Researcher: The target is HicB, a bacterial antitoxin, possibly just one domain of it.

Its sequence is: MSDNKYEINIVPNPHGGFYARIPDFPAIFTGGATAKEALRNAQEAIELMIEELEAEGEPLPEPKSTFSGHCNIRIPKELHRLLSRRAQEEGVSLNAVINYLLTRAVSREKASKRL

The starting minibinder, 73 residues long, is: MSEIEKRAIEEVYFSVNVLDPDNPDVRDENGEVVLRKIEIREEEKGGSVRVYIEARSPKNPKRRYLFIFSLPR

Computed backbone of the complex, before any changes:
Amino acid sequence: MSDNKYEINIVPNPHGGFYARIPDFPAIFTGGATAKEALRNAQEAIELMIEELEAEGEPLPEPKSTFSGHCNIRIPKELHRLLSRRAQEEGVSLNAVINYLLTRAVSREKASKRL
Amino acid sequence: MSEIEKRAIEEVYFSVNVLDPDNPDVRDENGEVVLRKIEIREEEKGGSVRVYIEARSPKNPKRRYLFIFSLPR
Repeated sequence: MSDNKYEINIVPNPHGGFYARIPDFPAIFTGGATAKEALRNAQEAIELMIEELEAEGEPLPEPKSTFSGHCNIRIPKELHRLLSRRAQEEGVSLNAVINYLLTRAVSREKASKRL
Repeated sequence: MSEIEKRAIEEVYFSVNVLDPDNPDVRDENGEVVLRKIEIREEEKGGSVRVYIEARSPKNPKRRYLFIFSLPR
């Protein structure tokens, strides 16, 4: 049984039962009458998709759960002040300004690697 | 088609519309799901079946959709 590194989110189905969200494999849809069934079906679907990707020589998605979204960095004091001033001027948190600018910079390249 | 297959197809439409409403492209120009295979296996403890469905996008044939559901018999 391989380690599953991919996050599985079990969600109540408004029509009854449960379904699973698998952020790293958006083309997988699973569910069941119980959370256990939905989880088991999600785990198997991931294994099947991995087997197909490997058989076709395609790369596996990098698990989003490997990255918490939390990291420690050090930046020049002047850059820190400029970002803080922009946050104050726009009425948002420093974190929000940083996320916006980094997202903008990364997004200037097309997301051609997505499934 | 069998009753289990009909329910499985209904689950496909529900899942696509609920879980990925912004980018579901599993339907052809007539609104039908483009299925590649359907496989039905009995659950070991009885009373239900597991249904495996593969579908492909008609507009983007390299996309694959995998559906696995546990349905009551």

What is the site like?

Modeller: The structures and binding outcomes here are all computational estimates, and none has been measured. The site is a strand edge beside a helix. The binder's third strand pairs through its backbone with target A27, F29 and G31. Its sheet also faces the target helix carrying R40, N41, E44, L48 and E52, while its own helix covers target Y19 and F29.

Researcher: Each design builds on the running best, initially the start. What does S70->E do in the binder's third strand?

Modeller: Predicted affinity falls sharply. The serine pairs with the backbone of target G31, rests against E37 and hydrogen-bonds to N41. The glutamate design has no reliable pose, but a longer, negative side chain plausibly fits poorly beside target E37.

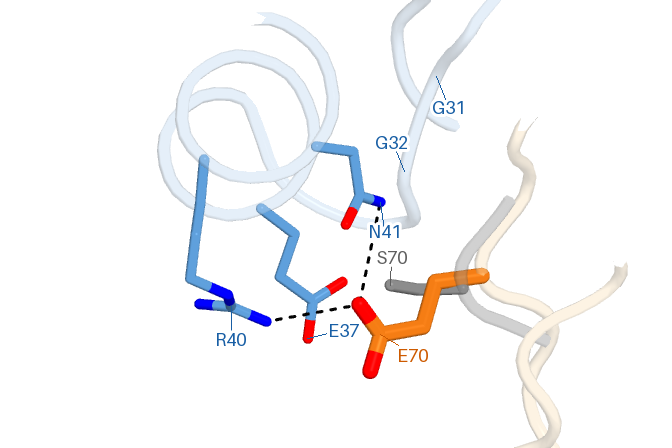
S70->E, with the old side chain gray, the new one orange, and target residues including G31, E37 and N41 blue. Here and below, any dashes link polar atoms that lie close in one sampled model; a bond that most other predictions lack is treated as absent in the text.

Researcher: What about S15->A and L19->Y in the helix, with F67->L in the third strand?

Modeller: There is a large fall in predicted affinity. All three original residues touch target F29, and binder L19 also meets target Y19. Disturbing that cover over F29 may be responsible, though the new placement is uncertain and no single edit can be blamed.

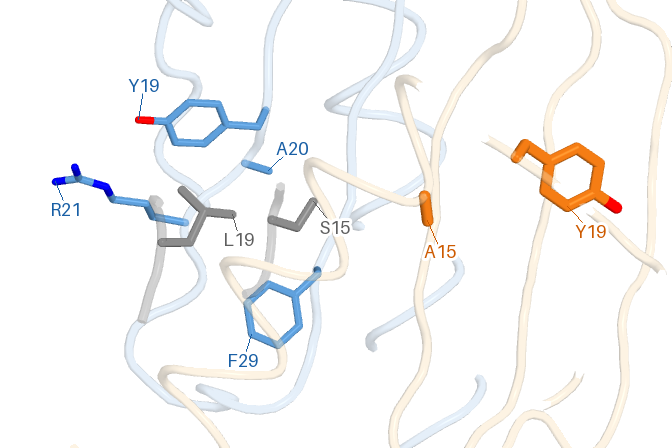
L19->Y and S15->A laid onto the earlier pose, near target Y19, R21 and F29.

Researcher: And R50->Q in the second strand, together with I68->Q and S70->K in the third?

Modeller: Predicted affinity falls steeply, leaving no dependable pose. Binder R50 forms a salt bridge with target E44, I68 nestles against target T30, N41, E44 and A45, and S70 hydrogen-bonds to target N41. The edits put charge pairing, packing and hydrogen bonding at risk together.

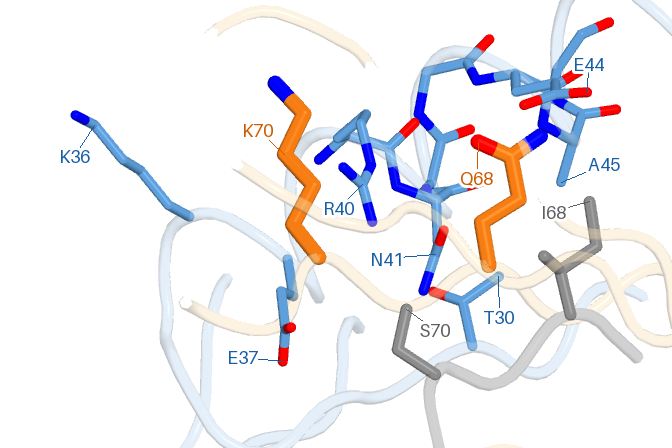
I68->Q and S70->K overlaid on the earlier pose, with target T30, E37, N41 and A45.

Researcher: How does S70->Y fare?

Modeller: It brings a large fall in predicted affinity, and the binder cannot be placed with confidence. Tyrosine keeps a hydroxyl, but its ring probably holds that group too far out to reproduce serine's bond to target N41.

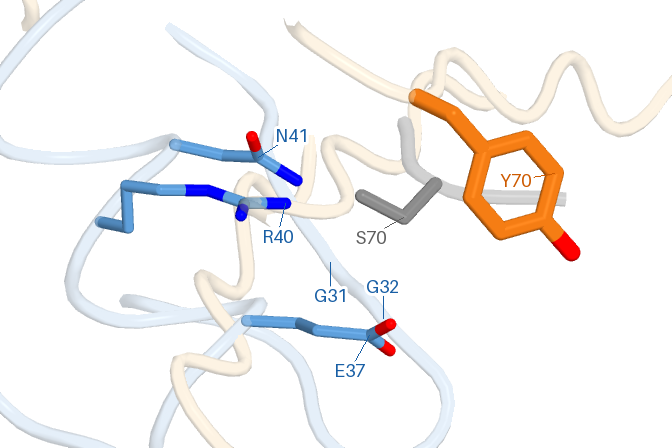
S70->Y laid onto the earlier pose, beside target G31, E37 and N41.

Researcher: What happens with I68->F?

Modeller: Predicted affinity falls a long way. Isoleucine fits between target T30 on the strand and A45 on the helix. Phenylalanine is also hydrophobic, so size or shape is the likely problem, although there is no trustworthy pose to show it.

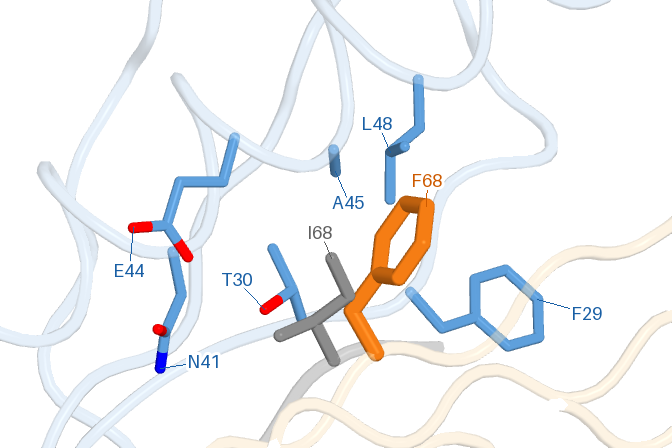
I68->F among target T30, N41, E44 and A45.

Researcher: And S70->T?

Modeller: Predicted affinity rises, making this the running best. Threonine keeps serine's contacts with target G31, E37 and N41, and its extra methyl group may help because branching near the backbone suits strands. Elsewhere, binder E54 no longer sits close to the like charge of target E52.

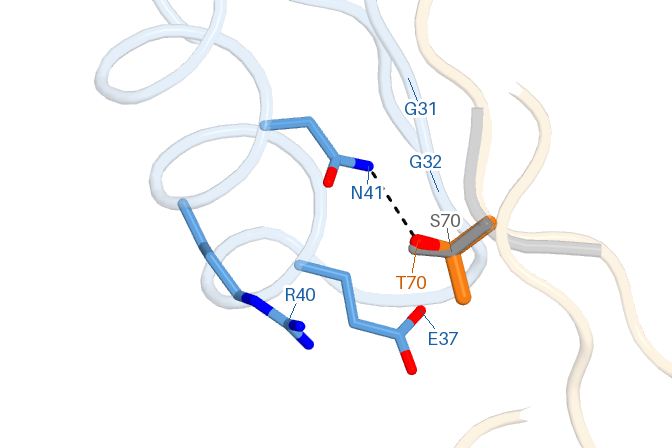
S70->T beside target G31, E37 and N41.

Researcher: With T70 carried forward, what does E54->R do in the second strand?

Modeller: Predicted affinity falls. The glutamate has no steady contact, whereas arginine forms a salt bridge with target E52. However, the pose shifts: the binder's helix loses contacts at F14, S15 and L19, gains one at A8, and brings R7 near the like charge of target R21. That rearrangement may outweigh the bridge.

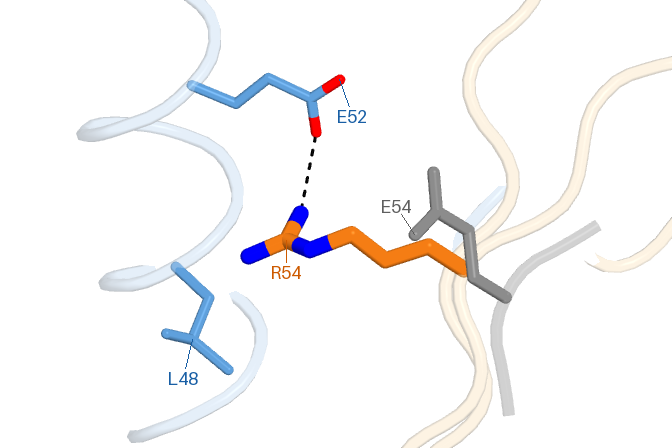
E54->R with target L48 and E52.

Researcher: What about E43->S in the first strand?

Modeller: The result is a fall in predicted affinity. Glutamate pairs with target R40, while the short, neutral serine finds no lasting partner. Binder Y52 also loses its hold on target E44, and either loss could contribute.

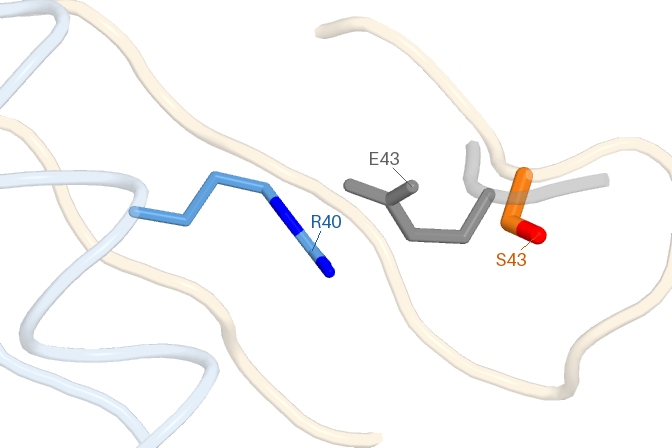
E43->S with target R40.

Researcher: And Y52->H in the second strand?

Modeller: Here predicted affinity falls too. Tyrosine hydrogen-bonds to target E44 and lies against both E44 and L48. Histidine only grazes L48, suggesting that its shorter reach cannot serve both the polar and the hydrophobic parts of this helix.

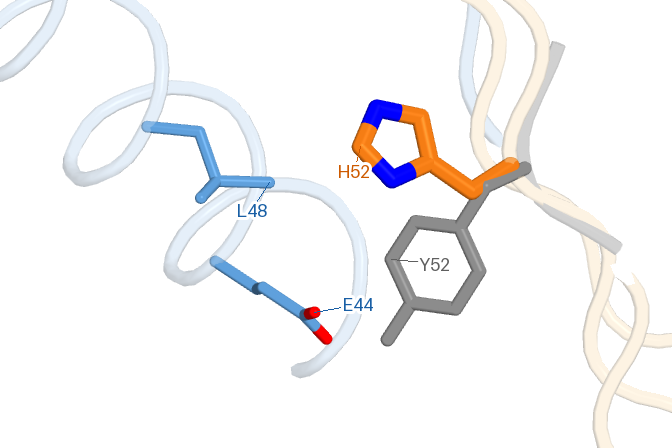
Y52->H beside target E44 and L48.

Researcher: Suppose the sheet takes R50->H, R64->M and T70->F together?

Modeller: Predicted affinity falls heavily, and the pose becomes uncertain. The edits remove the arginines that pair with target E44 and E52, and put a bulky ring where threonine hydrogen-bonds to target N41. Their separate costs are unknown.

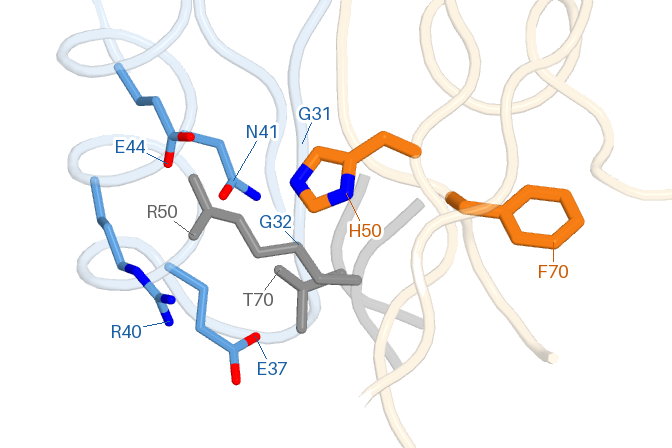
T70->F and R50->H overlaid on the earlier pose, near target E37, R40, N41 and E44.

Researcher: What of E11->S in the helix, with R50->D and I68->F?

Modeller: Predicted affinity falls sharply, with no credible placement. Binder E11 only brushes target N13 and H15. Aspartate at binder position 50 would face target E44 with a like charge, and I68->F is already costly alone, so those two edits are the likelier causes.

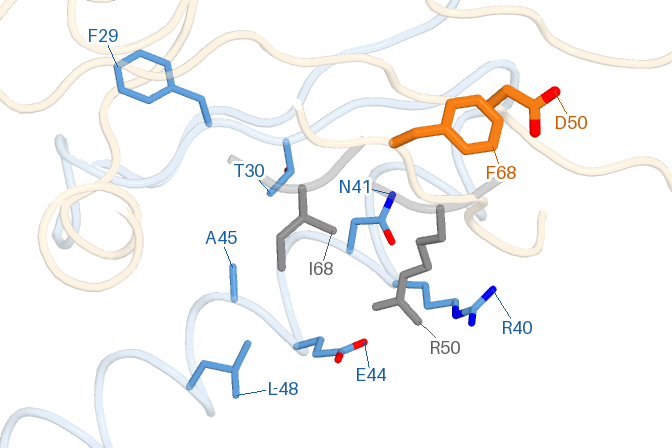
I68->F and R50->D laid onto the earlier pose, with target T30, R40, N41 and E44.

Researcher: How does R50->Y do by itself?

Modeller: The fall in predicted affinity is large. Although close to the positive target R40, the binder's arginine hydrogen-bonds to target N41 and pairs with E44. Tyrosine yields no reliable pose, which suggests that arginine's charge and flexible reach matter here.

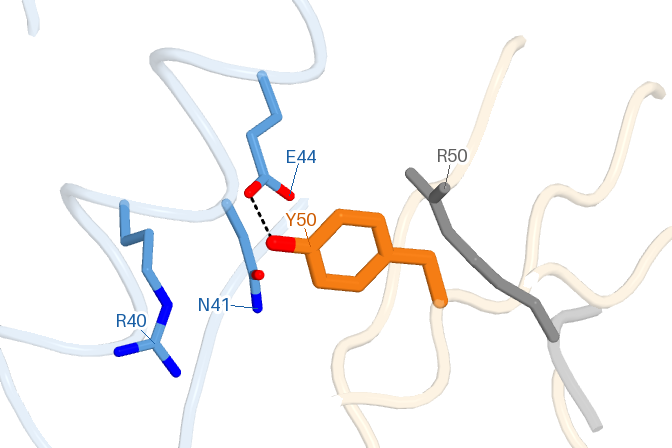
R50->Y overlaid on the earlier pose, beside target R40, N41 and E44.

Researcher: And K45->E in the first strand?

Modeller: Predicted affinity rises, and this design becomes the running best. Neither side chain steadily touches the target, so direct contacts don't explain it. Binder T70 does gain a hydrogen bond to target R40, and a more negative surface may suit that arginine.

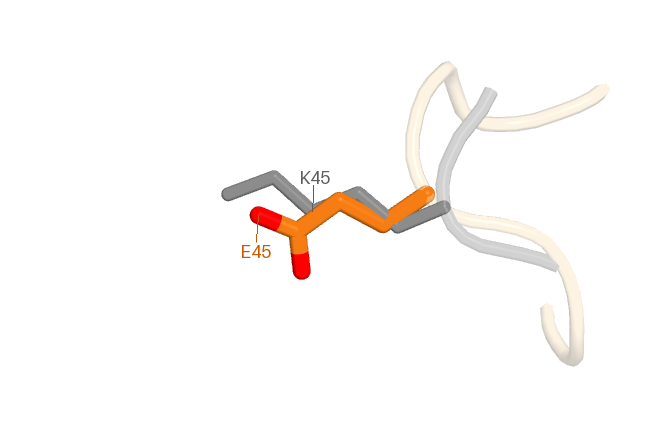
K45->E, with no target residue close enough to be drawn.

Researcher: Keeping E45 and T70, what does F69->T do in the third strand?

Modeller: Predicted affinity falls steeply. Phenylalanine lies across target T30 and G31, while threonine reaches only G31. Glycine has no side chain, so a broad ring probably covers its exposed backbone better. Binder D20, I68 and T70 also lose contacts.

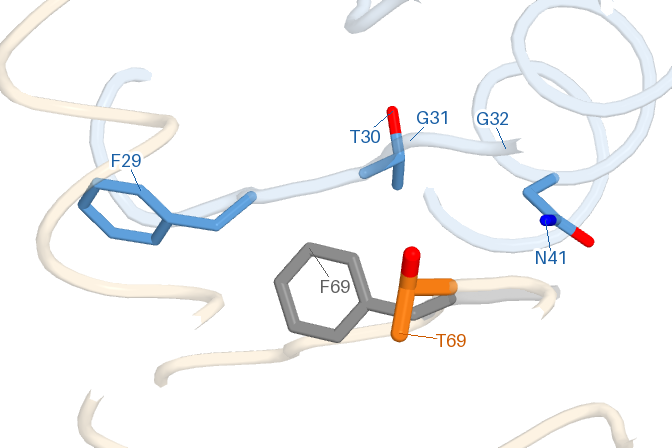
F69->T near target F29, T30 and G31.

Researcher: What about combining R50->V, I68->Q and F69->S?

Modeller: That gives a large fall in predicted affinity and no convincing pose. Valine cannot make the salt bridge to target E44, and polar side chains replace the hydrophobic ones around target T30. Any of these changes could contribute.

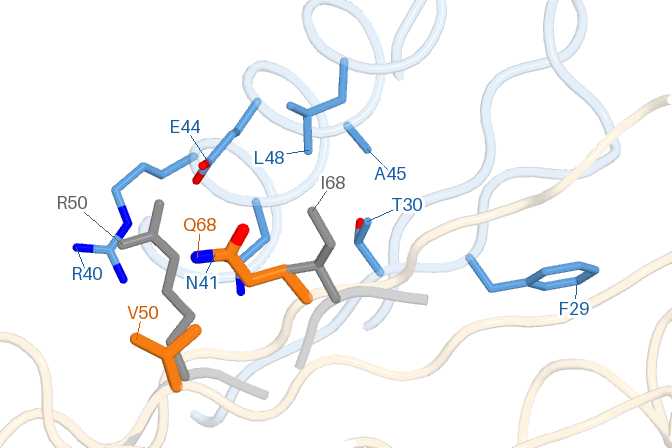
I68->Q and R50->V laid onto the earlier pose, among target T30, N41, E44 and A45.

Researcher: And I68->N alone?

Modeller: Predicted affinity falls greatly. Asparagine keeps the backbone pairing with target F29 and G31, and adds a hydrogen bond to the backbone of N41. But isoleucine's packing against target T30, N41 and A45 disappears, and binder Y52 lets go of target E44. The new bond apparently cannot replace a snug hydrophobic fit.

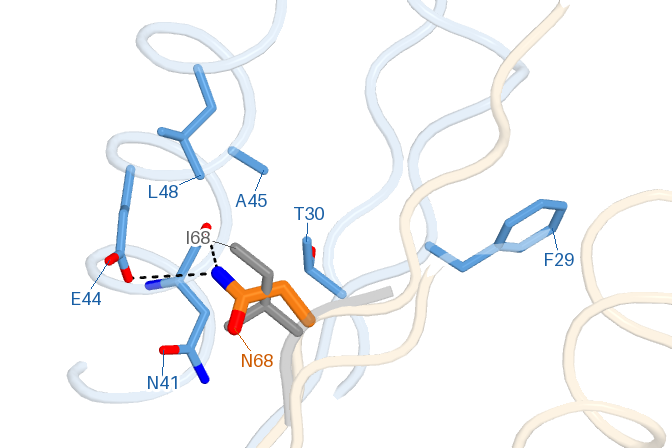
I68->N with target F29, T30, N41 and A45.

Researcher: How about F14->R in the helix, E32->D in a loop, and E54->R?

Modeller: Predicted affinity rises sharply, and all three edits enter the running best. Binder F14 lies against target N13 and Y19, whereas R14 rests on H15. Binder position 32 has no steady contact either way, and R54 gains a salt bridge with target E52. Elsewhere, binder R64 pairs with target E56, binder L19 reaches target R21, and binder E45 takes over from E43 as the partner of target R40.

Better charge matching may explain the gain, but no one edit can take the credit. Since E54->R alone lowers predicted affinity in an earlier design, its effect seems to depend on the rest of the sequence.

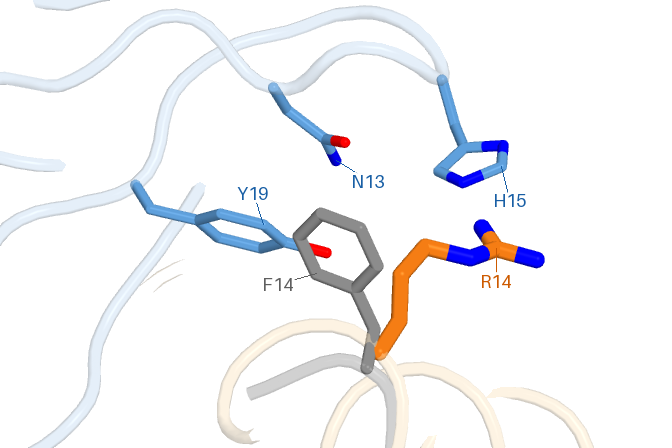
F14->R beside target N13, H15 and Y19.

Researcher: On that design, what does I68->Y do?

Modeller: Predicted affinity falls by a wide margin. Tyrosine reaches target L48 and hydrogen-bonds to E44 and T30, but loses isoleucine's backbone pairing with G31. Binder E11 and S15 lose contacts too. The ring probably wedges the strands apart, costing more than its new contacts return.

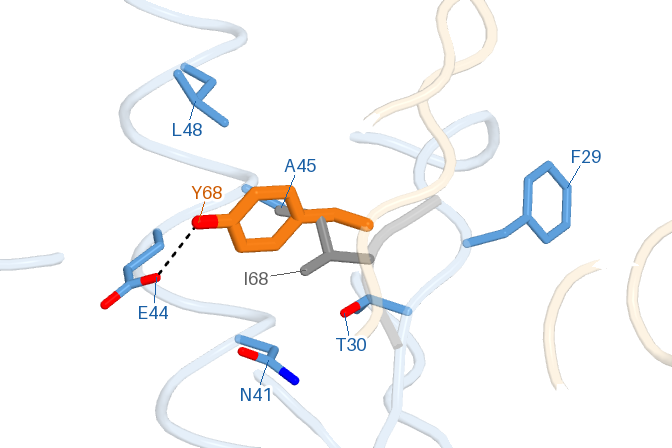
I68->Y among target F29, T30, E44 and L48.

Researcher: Which design is best overall?

Modeller: The one carrying F14->R, E32->D, K45->E, E54->R and S70->T, whose predicted affinity is far above that of the start.

Its sequence is: MSEIEKRAIEEVYRSVNVLDPDNPDVRDENGDVVLRKIEIREEEEGGSVRVYIRARSPKNPKRRYLFIFTLPR

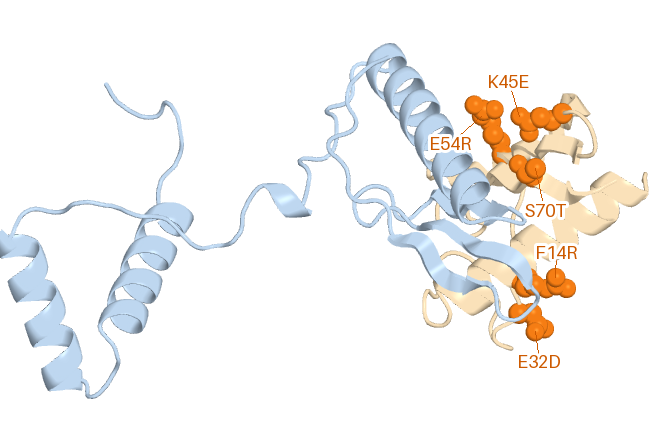
The whole final complex, with the target pale blue, the binder pale orange, and side chains that differ from the start as orange spheres.

Researcher: So what does this target want from a binder?

Modeller: The predictions favor a strand paired with target A27, F29 and G31, carrying closely fitted side chains. Binder position 68 does best with isoleucine, 69 with a broad ring such as phenylalanine, and 70 with a small hydroxyl-bearing residue, threonine ahead of serine. In the modelled complex, binder L66 fills the patch at target A45, L48 and M49, while binder S15, V16, L19, Y65 and F67 surround target F29, though none of these is varied alone.

Along the target helix, the predictions favor long, complementary side chains: binder R50 and Y52 for target E44, and an acidic residue on the first strand for target R40. The best design also sets binder R54 and R64 against the acidic patch of target E52 and E56, though R54 comes out ahead only alongside other edits.

They argue against aromatic or polar replacements at binder position 68, long or bulky ones at 70, smaller ones at 52 or 69, and giving up R50. An added salt bridge or hydrogen bond is not expected to help if it comes at the price of the strand pairing or the packing around it.